# Tuning a minibinder against the flagellar rod protein FlaI

A phenylalanine sits near the end of a helix in FlaI, a flagellar rod protein from Pseudoalteromonas, offering its flat, oily ring to an approaching protein. Beside it lies a stretch of leucines and isoleucines bordered by polar side chains. This is the site our 93-residue, three-helix minibinder faces.

The target: MSGELDKLADYLEDLEAHCVAGELDKAETTLSKLDVSLRSIFSNTALNLSEQQVQYLQNCYTNIVDLNAKLQMQKADVTSQLSKHMGNQKKINAYKSI

The starting binder: NKLKKLKEVVEFVDELIEEIEEEIEEVEESEGISKTINLLAAILLGIGFLIINFALLKIDNSEDEDEDVEEEKKKLEEKKDKAKKIAEKIKSQ

This is the structural model for those sequences.
């Protein structure tokens, strides 16, 4: 029971590592394990979690939000660099056309 | 290869979202189901959102303009929007 909760942090660490490493297959597997574990927790004991266990889960949520923010920043950085190059190219082409 | 893996991610995320929606509907019908169950659902949606964002990041880095890749990218964006709406609904409870 509490062993399933302890595994959530381990799965999240694995998921983070797989996402950073670009390992989509392993990330999908880890997400599937999280789904099974969370559904098991819902079915068995979710209504009787201690305050300590609730704070543990809130911390897990915060870590997930932080990881999503990091990925969004990486995506935004790549998009910004591409847009910057395309913008400069448009200016150069306009001058050359004259 | 990348397109095949993206399609597998889309399908997996679809199944995940459906399972979460079913659990949330059961919680809403019961009324008074604890904030703990909503927190667990939000965590799982956050993980799904993470997988979607990572897949989109990999597509953007490839500079691929293949029509099939663009179609899968659009599907992922739609699922991201759906997951976001569900997460906002859970947080408002």
């Amino acid at each position: 029971m509490s062993g399933e909760l302890d595994k959530l942090a381990d799965y999240l660490e694995d998921l983070e590592a797989h996402c950073v490493a670009g390992e989509l297959d392993k990330a999908e597997t880890t997400l599937s394990k999280l789904d099974v574990s969370l559904r098991s927790i819902f079915s068995n004991t979710a209504l009787n979690l201690s305050e300590q266990q609730v704070q543990y889960l809130q911390n897990c949520y915060t870590n997930i939000v932080d990881l999503n923010a990091k990925l969004q920043m990486q995506k935004a950085d790549v998009t910004s660099q591409l847009s910057k190059h395309m913008g400069n190219q448009k200016k150069i082409n306009a001058y050359k056309s004259i | 290869n990348k397109l095949k893996k993206l399609k597998e991610v889309v399908e997996f995320v679809d199944e995940l979202i459906e399972e979460i929606e079913e659990e949330i509907e059961e919680v809403e019908e019961s009324e008074g189901i604890s904030k703990t169950i909503n927190l667990l659902a939000a965590i799982l949606l956050g993980i799904g959102f993470l997988i979607i964002n990572f897949a989109l990041l990999k597509i953007d880095n490839s500079e691929d303009e293949d029509e099939d890749v663009e179609e899968e990218k659009k599907k992922l964006e739609e699922k991201k929007d759906k997951a976001k709406k569900i997460a906002e609904k859970i947080k408002s409870q």

All structures here are computed, and so is every verdict on whether a change strengthens binding, weakens it or leaves it alone; nothing is measured. A script picks the mutations, always in the binder. Each candidate is built from and compared with the best design so far, the template.

In the starting model, the binder's second helix runs from the target's Leu49, past its Phe42, Tyr61 and Asn68, to its Leu24 and Lys75. The first and third helices touch the flanks.

## Lysine 58 to methionine

This mutation is predicted to diminish binding, so the starting design remains the template. The binder's Lys58 rests against the target's Leu24. Methionine looks like a natural partner for leucine, but the candidate cannot be placed reliably on the target, leaving the cause unclear.

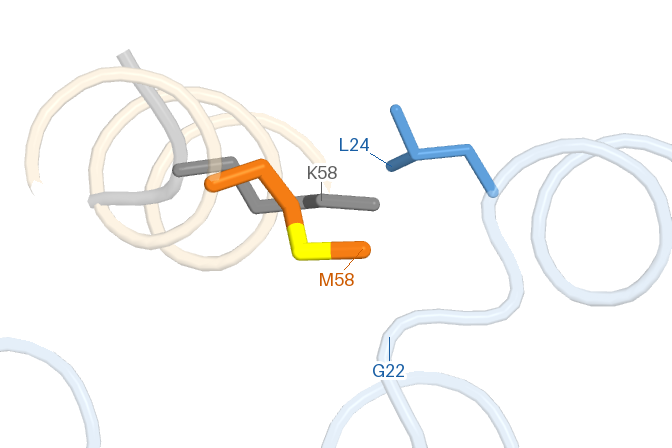
Lysine 58 to methionine, overlaid on the template's pose near the target's Gly22 and Leu24, with the old side chain gray, the new one orange and target residues blue. Throughout, dashed lines are the polar contacts of just the one model drawn; the discussion ignores those that don't recur across predictions.

## Glutamate 23 to lysine, isoleucine 43 to methionine, lysine 58 to methionine

Together, these mutations are predicted to boost binding, and the candidate becomes the template. Where the binder's Ile43 touched the target's Leu57 and Tyr61, Met43 also reaches the target's Leu38 and Ile64. Its longer, flexible chain plausibly fills this hydrophobic hollow better.

The binder's Lys23 lies against the target's Phe42, as glutamate did, while Met58 only grazes the target's Leu24. Since Met58 fared poorly alone, the benefit probably involves position 23, position 43 or both.

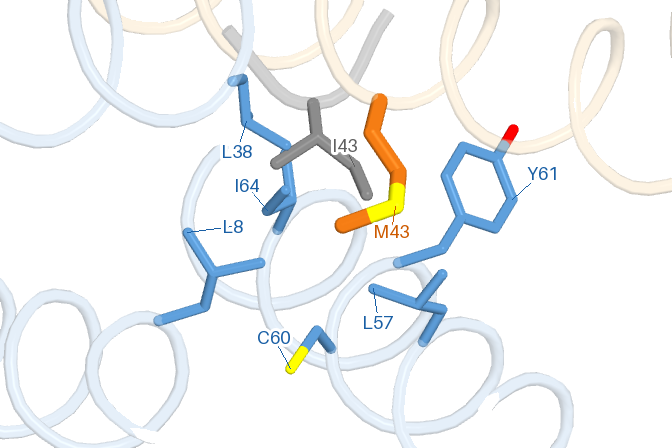
Isoleucine 43 to methionine among the target's Leu38, Leu57, Tyr61 and Ile64.

## Lysine 23 to serine, aspartate 60 to glutamine, lysine 80 to arginine

Predicted binding diminishes sharply with this trio, and the template stays. No dependable model of the complex emerges. The binder's Asp60 and Lys80 made only glancing contacts, whereas its Lys23 lay on the target's Phe42. Serine may be too short to cover that ring, though any of the mutations could be responsible.

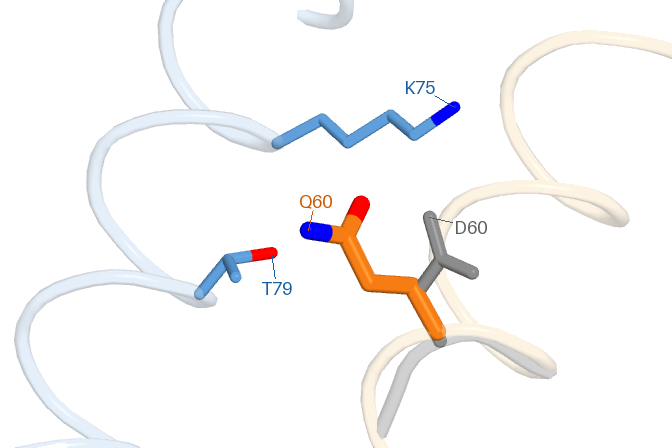
Aspartate 60 to glutamine, overlaid on the template's pose near the target's Lys75 and Thr79.

## Lysine 23 to glutamate, methionine 43 to isoleucine, asparagine 53 to alanine

This combination is predicted to diminish binding greatly and is set aside. It restores the original residues at 23 and 43 and removes the side chain through which the binder's Asn53 hydrogen-bonds to the target's Asn68. Like the first candidate, which also carried Glu23, Ile43 and Met58, it has no trustworthy placement, so alanine's share is unknown.

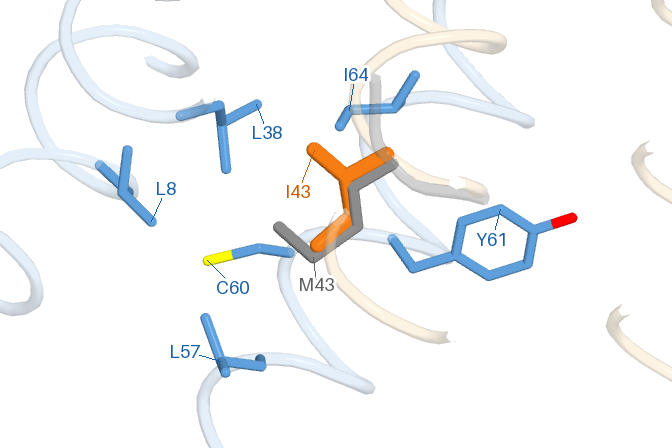
Methionine 43 to isoleucine, overlaid on the template's pose among the target's Leu38, Leu57, Tyr61 and Ile64.

## Isoleucine 20 to valine, isoleucine 37 to tryptophan, asparagine 53 to lysine

The prediction for this set is diminished binding, and the template holds. The binder's Trp37 gains contact with the target's Phe42, but the shorter Val20 nearly loses it. Lys53 hydrogen-bonds to the target's Gln72, giving up asparagine's bond to the target's Asn68 and its packing on Leu71. The new contacts apparently fail to repay the old.

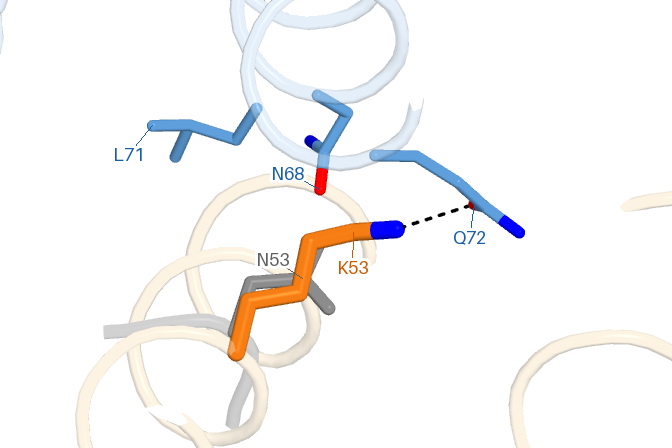
Asparagine 53 to lysine beside the target's Asn68, Leu71 and Gln72.

## Leucine 16 to phenylalanine

Phenylalanine here is predicted to diminish binding, so leucine stays. Both side chains lean on the target's Arg39, but the binder's Ile20, one helical turn along, now loses the target's Phe42. The bulkier ring may nudge the first helix away.

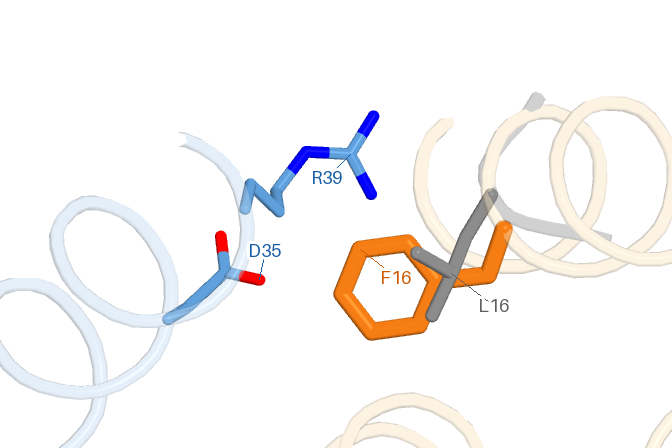
Leucine 16 to phenylalanine near the target's Asp35 and Arg39.

## Phenylalanine 54 to isoleucine

Isoleucine is predicted to boost binding and joins the template. The binder's Phe54 touched the target's Leu24, Ala27, Glu28 and Leu31. Ile54 keeps those leucines and trades the rest for the target's Leu71, while the binder's Ile47 gains the target's Leu31. A compact side chain seems to let the helix settle closer among the leucines.

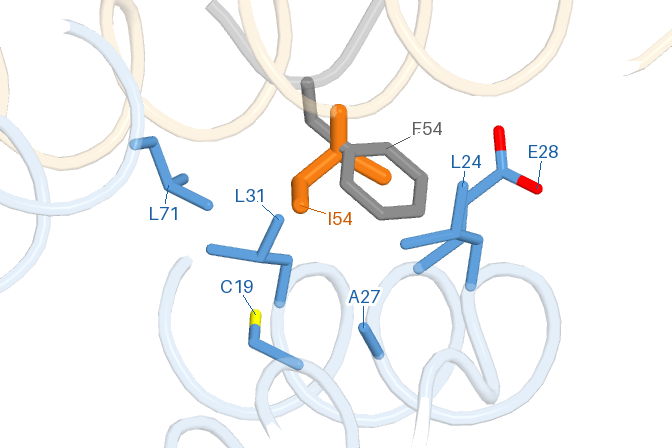
Phenylalanine 54 to isoleucine among the target's Leu24, Glu28, Leu31 and Leu71.

## Leucine 50 to arginine

With arginine, predicted binding diminishes steeply, and the mutation is dropped. The binder's Leu50 nestles against the target's Leu31 and Leu67, and its backbone hydrogen-bonds to the target's Asn68. The candidate has no convincing docked arrangement, probably because burying a charge among leucines is costly.

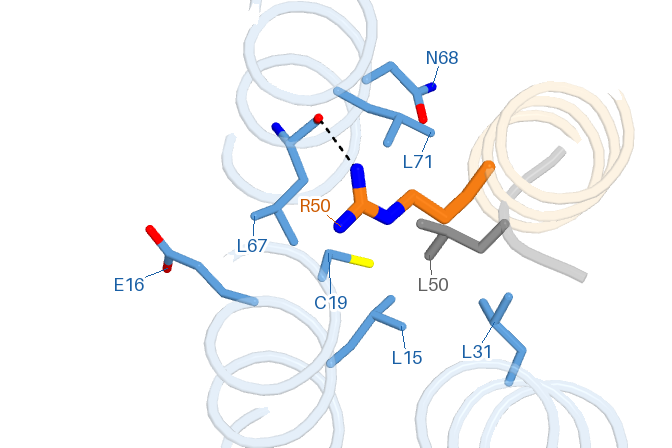
Leucine 50 to arginine near the target's Leu31, Leu67 and Asn68.

## Isoleucine 20 to leucine, alanine 41 to isoleucine, leucine 44 to tyrosine

These mutations are predicted to diminish binding substantially, and none is kept. Locally, much looks attractive: the binder's Ile41 presses on the target's Phe42, and Tyr44 retains leucine's contacts while hydrogen-bonding to the target's Arg39. However, the binder's Leu20 slips almost off that phenylalanine, and its distant Ile54 loses the target's Leu24. Added bulk may shift the whole helix.

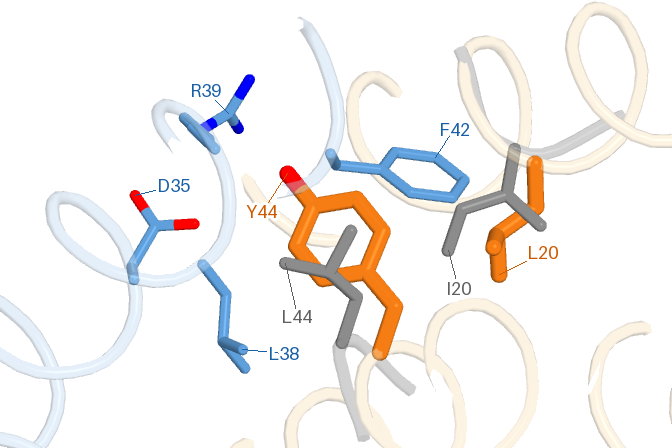
Leucine 44 to tyrosine and isoleucine 20 to leucine around the target's Leu38, Arg39 and Phe42.

## Lysine 23 to glutamate, leucine 44 to phenylalanine, leucine 50 to alanine

A large drop in binding is predicted for this candidate, leaving the template unchanged. Its position on the target is uncertain. The binder's Ala50 would leave a gap beside the target's Leu31 and Leu67, and Phe44 might crowd the target's Leu38 and Phe42. Neither effect can be separated from the return of Glu23.

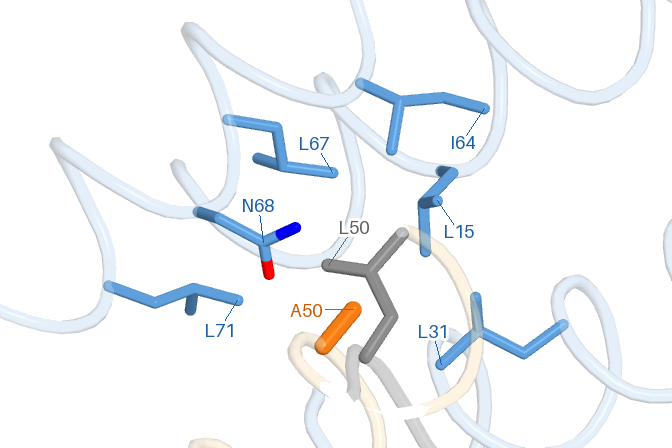
Leucine 50 to alanine near the target's Leu31, Ile64, Leu67 and Asn68.

## Alanine 42 to valine

This small enlargement is predicted to boost binding and is carried forward. The binder's Val42 meets the target's Tyr61, as alanine did, presumably covering more of the ring. The binder also gains hydrogen bonds from Lys91 to that tyrosine and from Lys80 to the target's Gln72, and its Met43 reaches the target's Cys60.

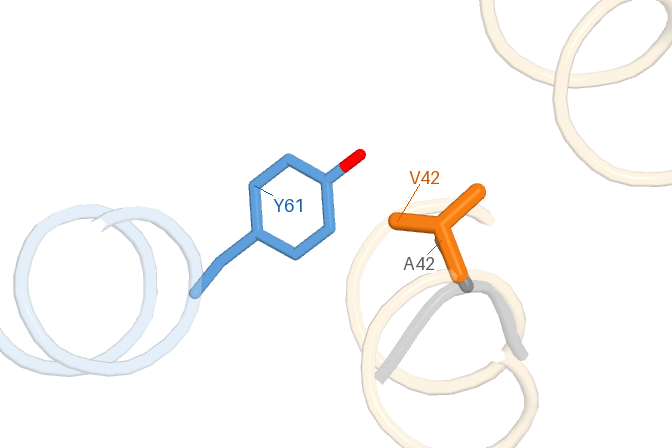
Alanine 42 to valine against the target's Tyr61.

## Methionine 43 to tryptophan, leucine 44 to tyrosine, methionine 58 to isoleucine

Binding is predicted to diminish markedly with these three, so the template stands. The complex cannot be modelled with any assurance. The binder's Met43 and Leu44 both fit against the target's Leu38, and adjacent aromatic rings may overfill that space. Ile58, replacing a methionine that now touches the target's Leu24 and Glu28, could also contribute.

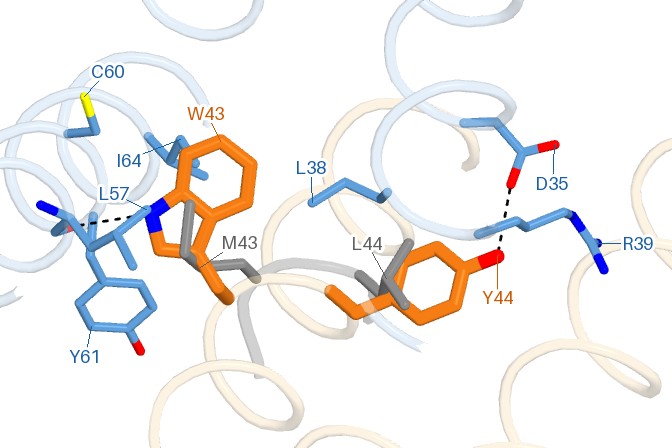
Methionine 43 to tryptophan and leucine 44 to tyrosine near the target's Leu38, Arg39, Leu57 and Tyr61.

## Threonine 36 to glutamate

Glutamate is predicted to boost binding, giving a new template. Old and new side chains both touch the target's Leu49, in a loop, and the binder's Lys91 actually loses its hydrogen bond to the target's Tyr61. The contacts do not explain the gain, though glutamate generally suits a helix better than threonine does.

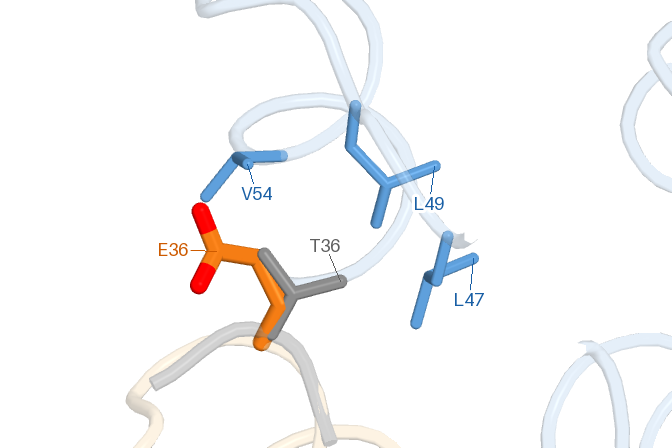
Threonine 36 to glutamate near the target's Leu47, Leu49 and Val54.

## Glutamate 15 to aspartate

Predicted binding is essentially unchanged by aspartate, and the template keeps glutamate. The binder's Glu15 has no consistent partner, and Asp15 merely brushes the target's Arg39. The bond between the binder's Lys91 and the target's Tyr61 returns without evident benefit.

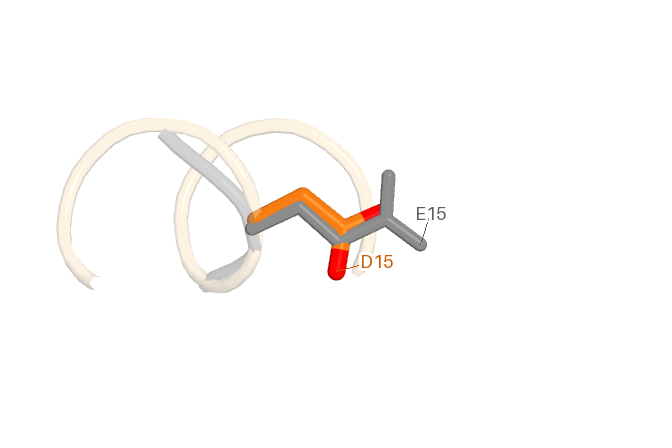
Glutamate 15 to aspartate, with no target residue close enough to draw.

## Aspartate 60 to glutamate

This lengthening is predicted to preserve binding and is not adopted. The binder's Asp60 skims the target's Lys75, while Glu60 reaches the target's Val78. Contact at this edge apparently adds little.

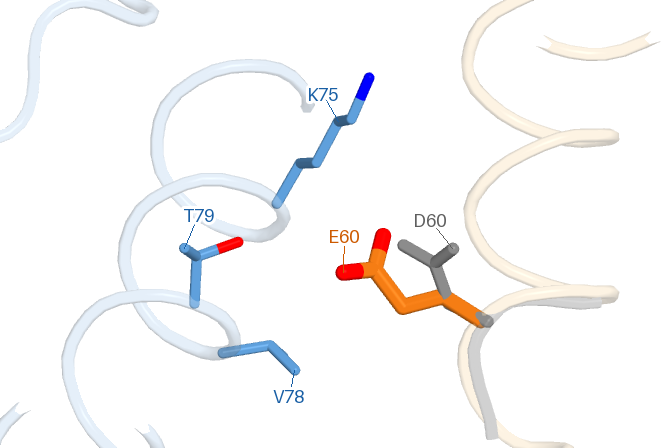
Aspartate 60 to glutamate near the target's Lys75, Val78 and Thr79.

## Leucine 16 to isoleucine, glycine 46 to arginine, asparagine 61 to isoleucine

This group is predicted to diminish binding severely and is discarded. The binder's Arg46 spreads over the target's Tyr61, Ile64 and Val65, without glycine's backbone hydrogen bond to the target's Asn68. The binder's Ile16 remains marginal, and its Ile61 picks up the target's Val78. Other contacts rearrange, including a lost salt bridge between the binder's Glu77 and the target's Lys75, suggesting a shifted fit.

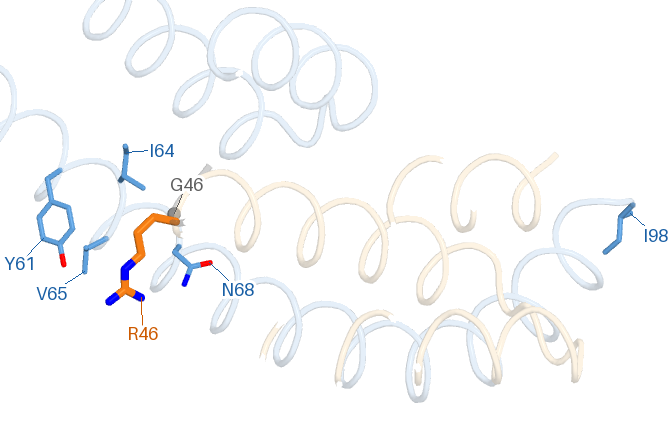
Glycine 46 to arginine near the target's Tyr61, Ile64, Val65 and Asn68.

## Phenylalanine 12 to isoleucine, isoleucine 51 to proline, lysine 91 to proline

Here the mutations are predicted to diminish binding heavily, and the template is retained. No credible bound arrangement appears. The binder's Phe12 lay against the target's Asp35, its Ile51 against the target's Leu31, and its Lys91 made only faint contact. Proline cannot donate a backbone hydrogen bond, so disrupted helices are a likely, though unproven, cause.

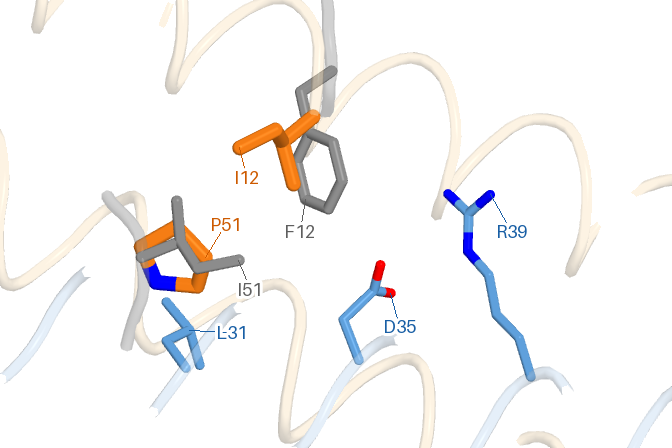
Phenylalanine 12 to isoleucine and isoleucine 51 to proline near the target's Leu31, Asp35 and Arg39.

## Glycine 46 to arginine

On its own, arginine is predicted to diminish binding strongly, so glycine remains. It again covers the target's Tyr61, Ile64 and Val65, this time keeping its backbone bond to the target's Asn68. But the binder's Leu50 loses its own bond to that asparagine, and the binder's Leu57 leaves the target's Leu71, as in the earlier Arg46 candidate. Glycine probably allows a close approach that arginine obstructs.

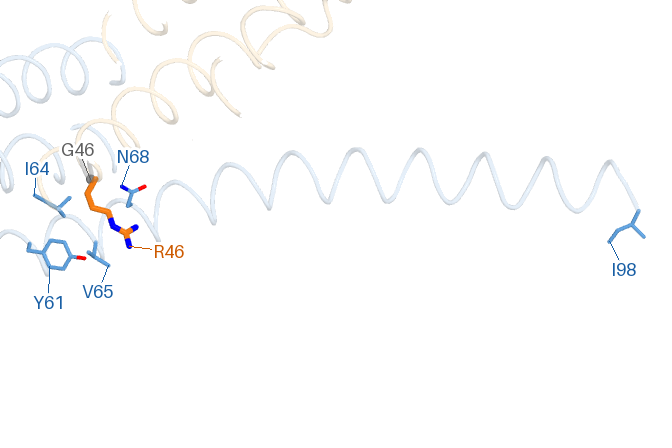
Glycine 46 to arginine alone, beside the target's Tyr61, Ile64, Val65 and Asn68.

## Phenylalanine 49 to glutamate, isoleucine 51 to alanine, glutamate 70 to glutamine

Jointly, these mutations are predicted to boost binding, and all enter the template. The binder's Glu49 largely gives up phenylalanine's packing on the target's Asn68 and Ile98, Ala51 hardly reaches the target's Leu31, and position 70 still has no regular partner.

The binder's Leu50 gains the target's Ile64 and its Lys91 again bonds to the target's Tyr61, although its Ile54 loses the target's Leu31 and Leu71. Trimming the neighbors may seat Leu50 better, but no single mutation can be credited.

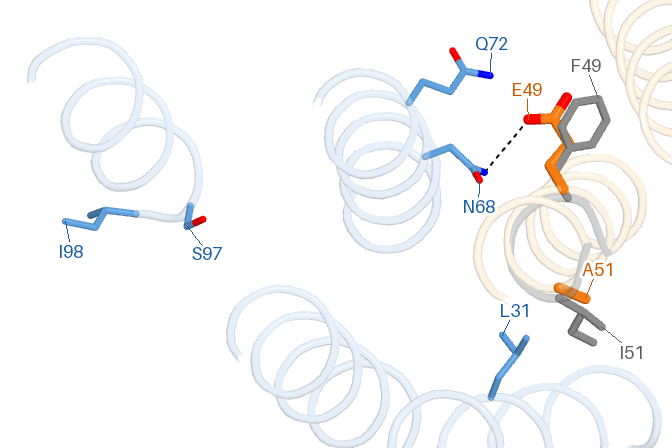
Phenylalanine 49 to glutamate and isoleucine 51 to alanine near the target's Leu31, Asn68 and Ile98.

## What FlaI wants from a binder

That candidate is the best of the run, with a confidently modelled interface and far better predicted binding than the start. It carries Lys23, Glu36, Val42, Met43, Glu49, Ala51, Ile54, Met58 and Gln70.

The final binder: NKLKKLKEVVEFVDELIEEIEEKIEEVEESEGISKEINLLAVMLLGIGELAINIALLMIDNSEDEDEDVQEEKKKLEEKKDKAKKIAEKIKSQ

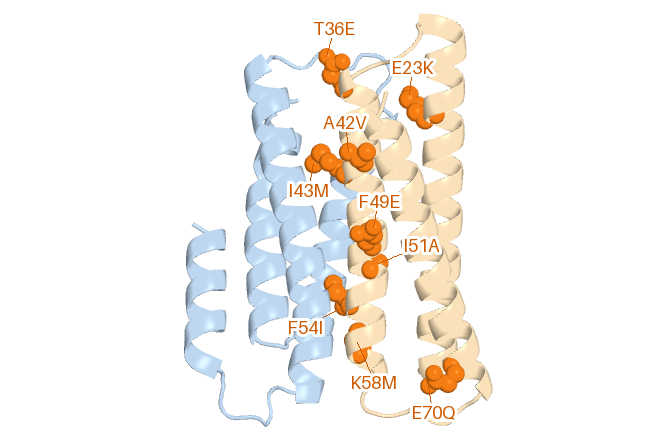
The final complex, with the target pale blue, the binder pale orange and side chains that differ from the start as orange spheres.

The predictions favor a closely seated helix lined with medium-sized aliphatic side chains. The binder's Met43, Leu44, Ile47 and Leu50 cover the target's Leu31, Leu38, Ile64 and Leu67. Single mutations support valine at binder position 42, against the target's Tyr61, and isoleucine at 54, near the target's Leu24. Glutamate is preferred at binder position 36, for less obvious reasons.

Two target residues organize the remainder. The target's Phe42 is surrounded by the binder's Ile20, Lys23, Leu40, Ala41 and Leu44, and every candidate that loosens position 20's hold on it fares worse. The target's Asn68 hydrogen-bonds to the binder's Asn53 and the backbone of Gly46 and Leu50, so the models favor keeping that asparagine and leaving room at 46.

The clearest things to avoid are arginine at binder positions 46 and 50 and phenylalanine at 16. Aromatic rings at 43 or 44 and helical prolines also look unfavorable, though they appear only alongside other mutations. Swapping one acidic residue for the other at 15 or 60 makes little predicted difference. Throughout, an extra contact seems worth having only when the central helix stays well seated.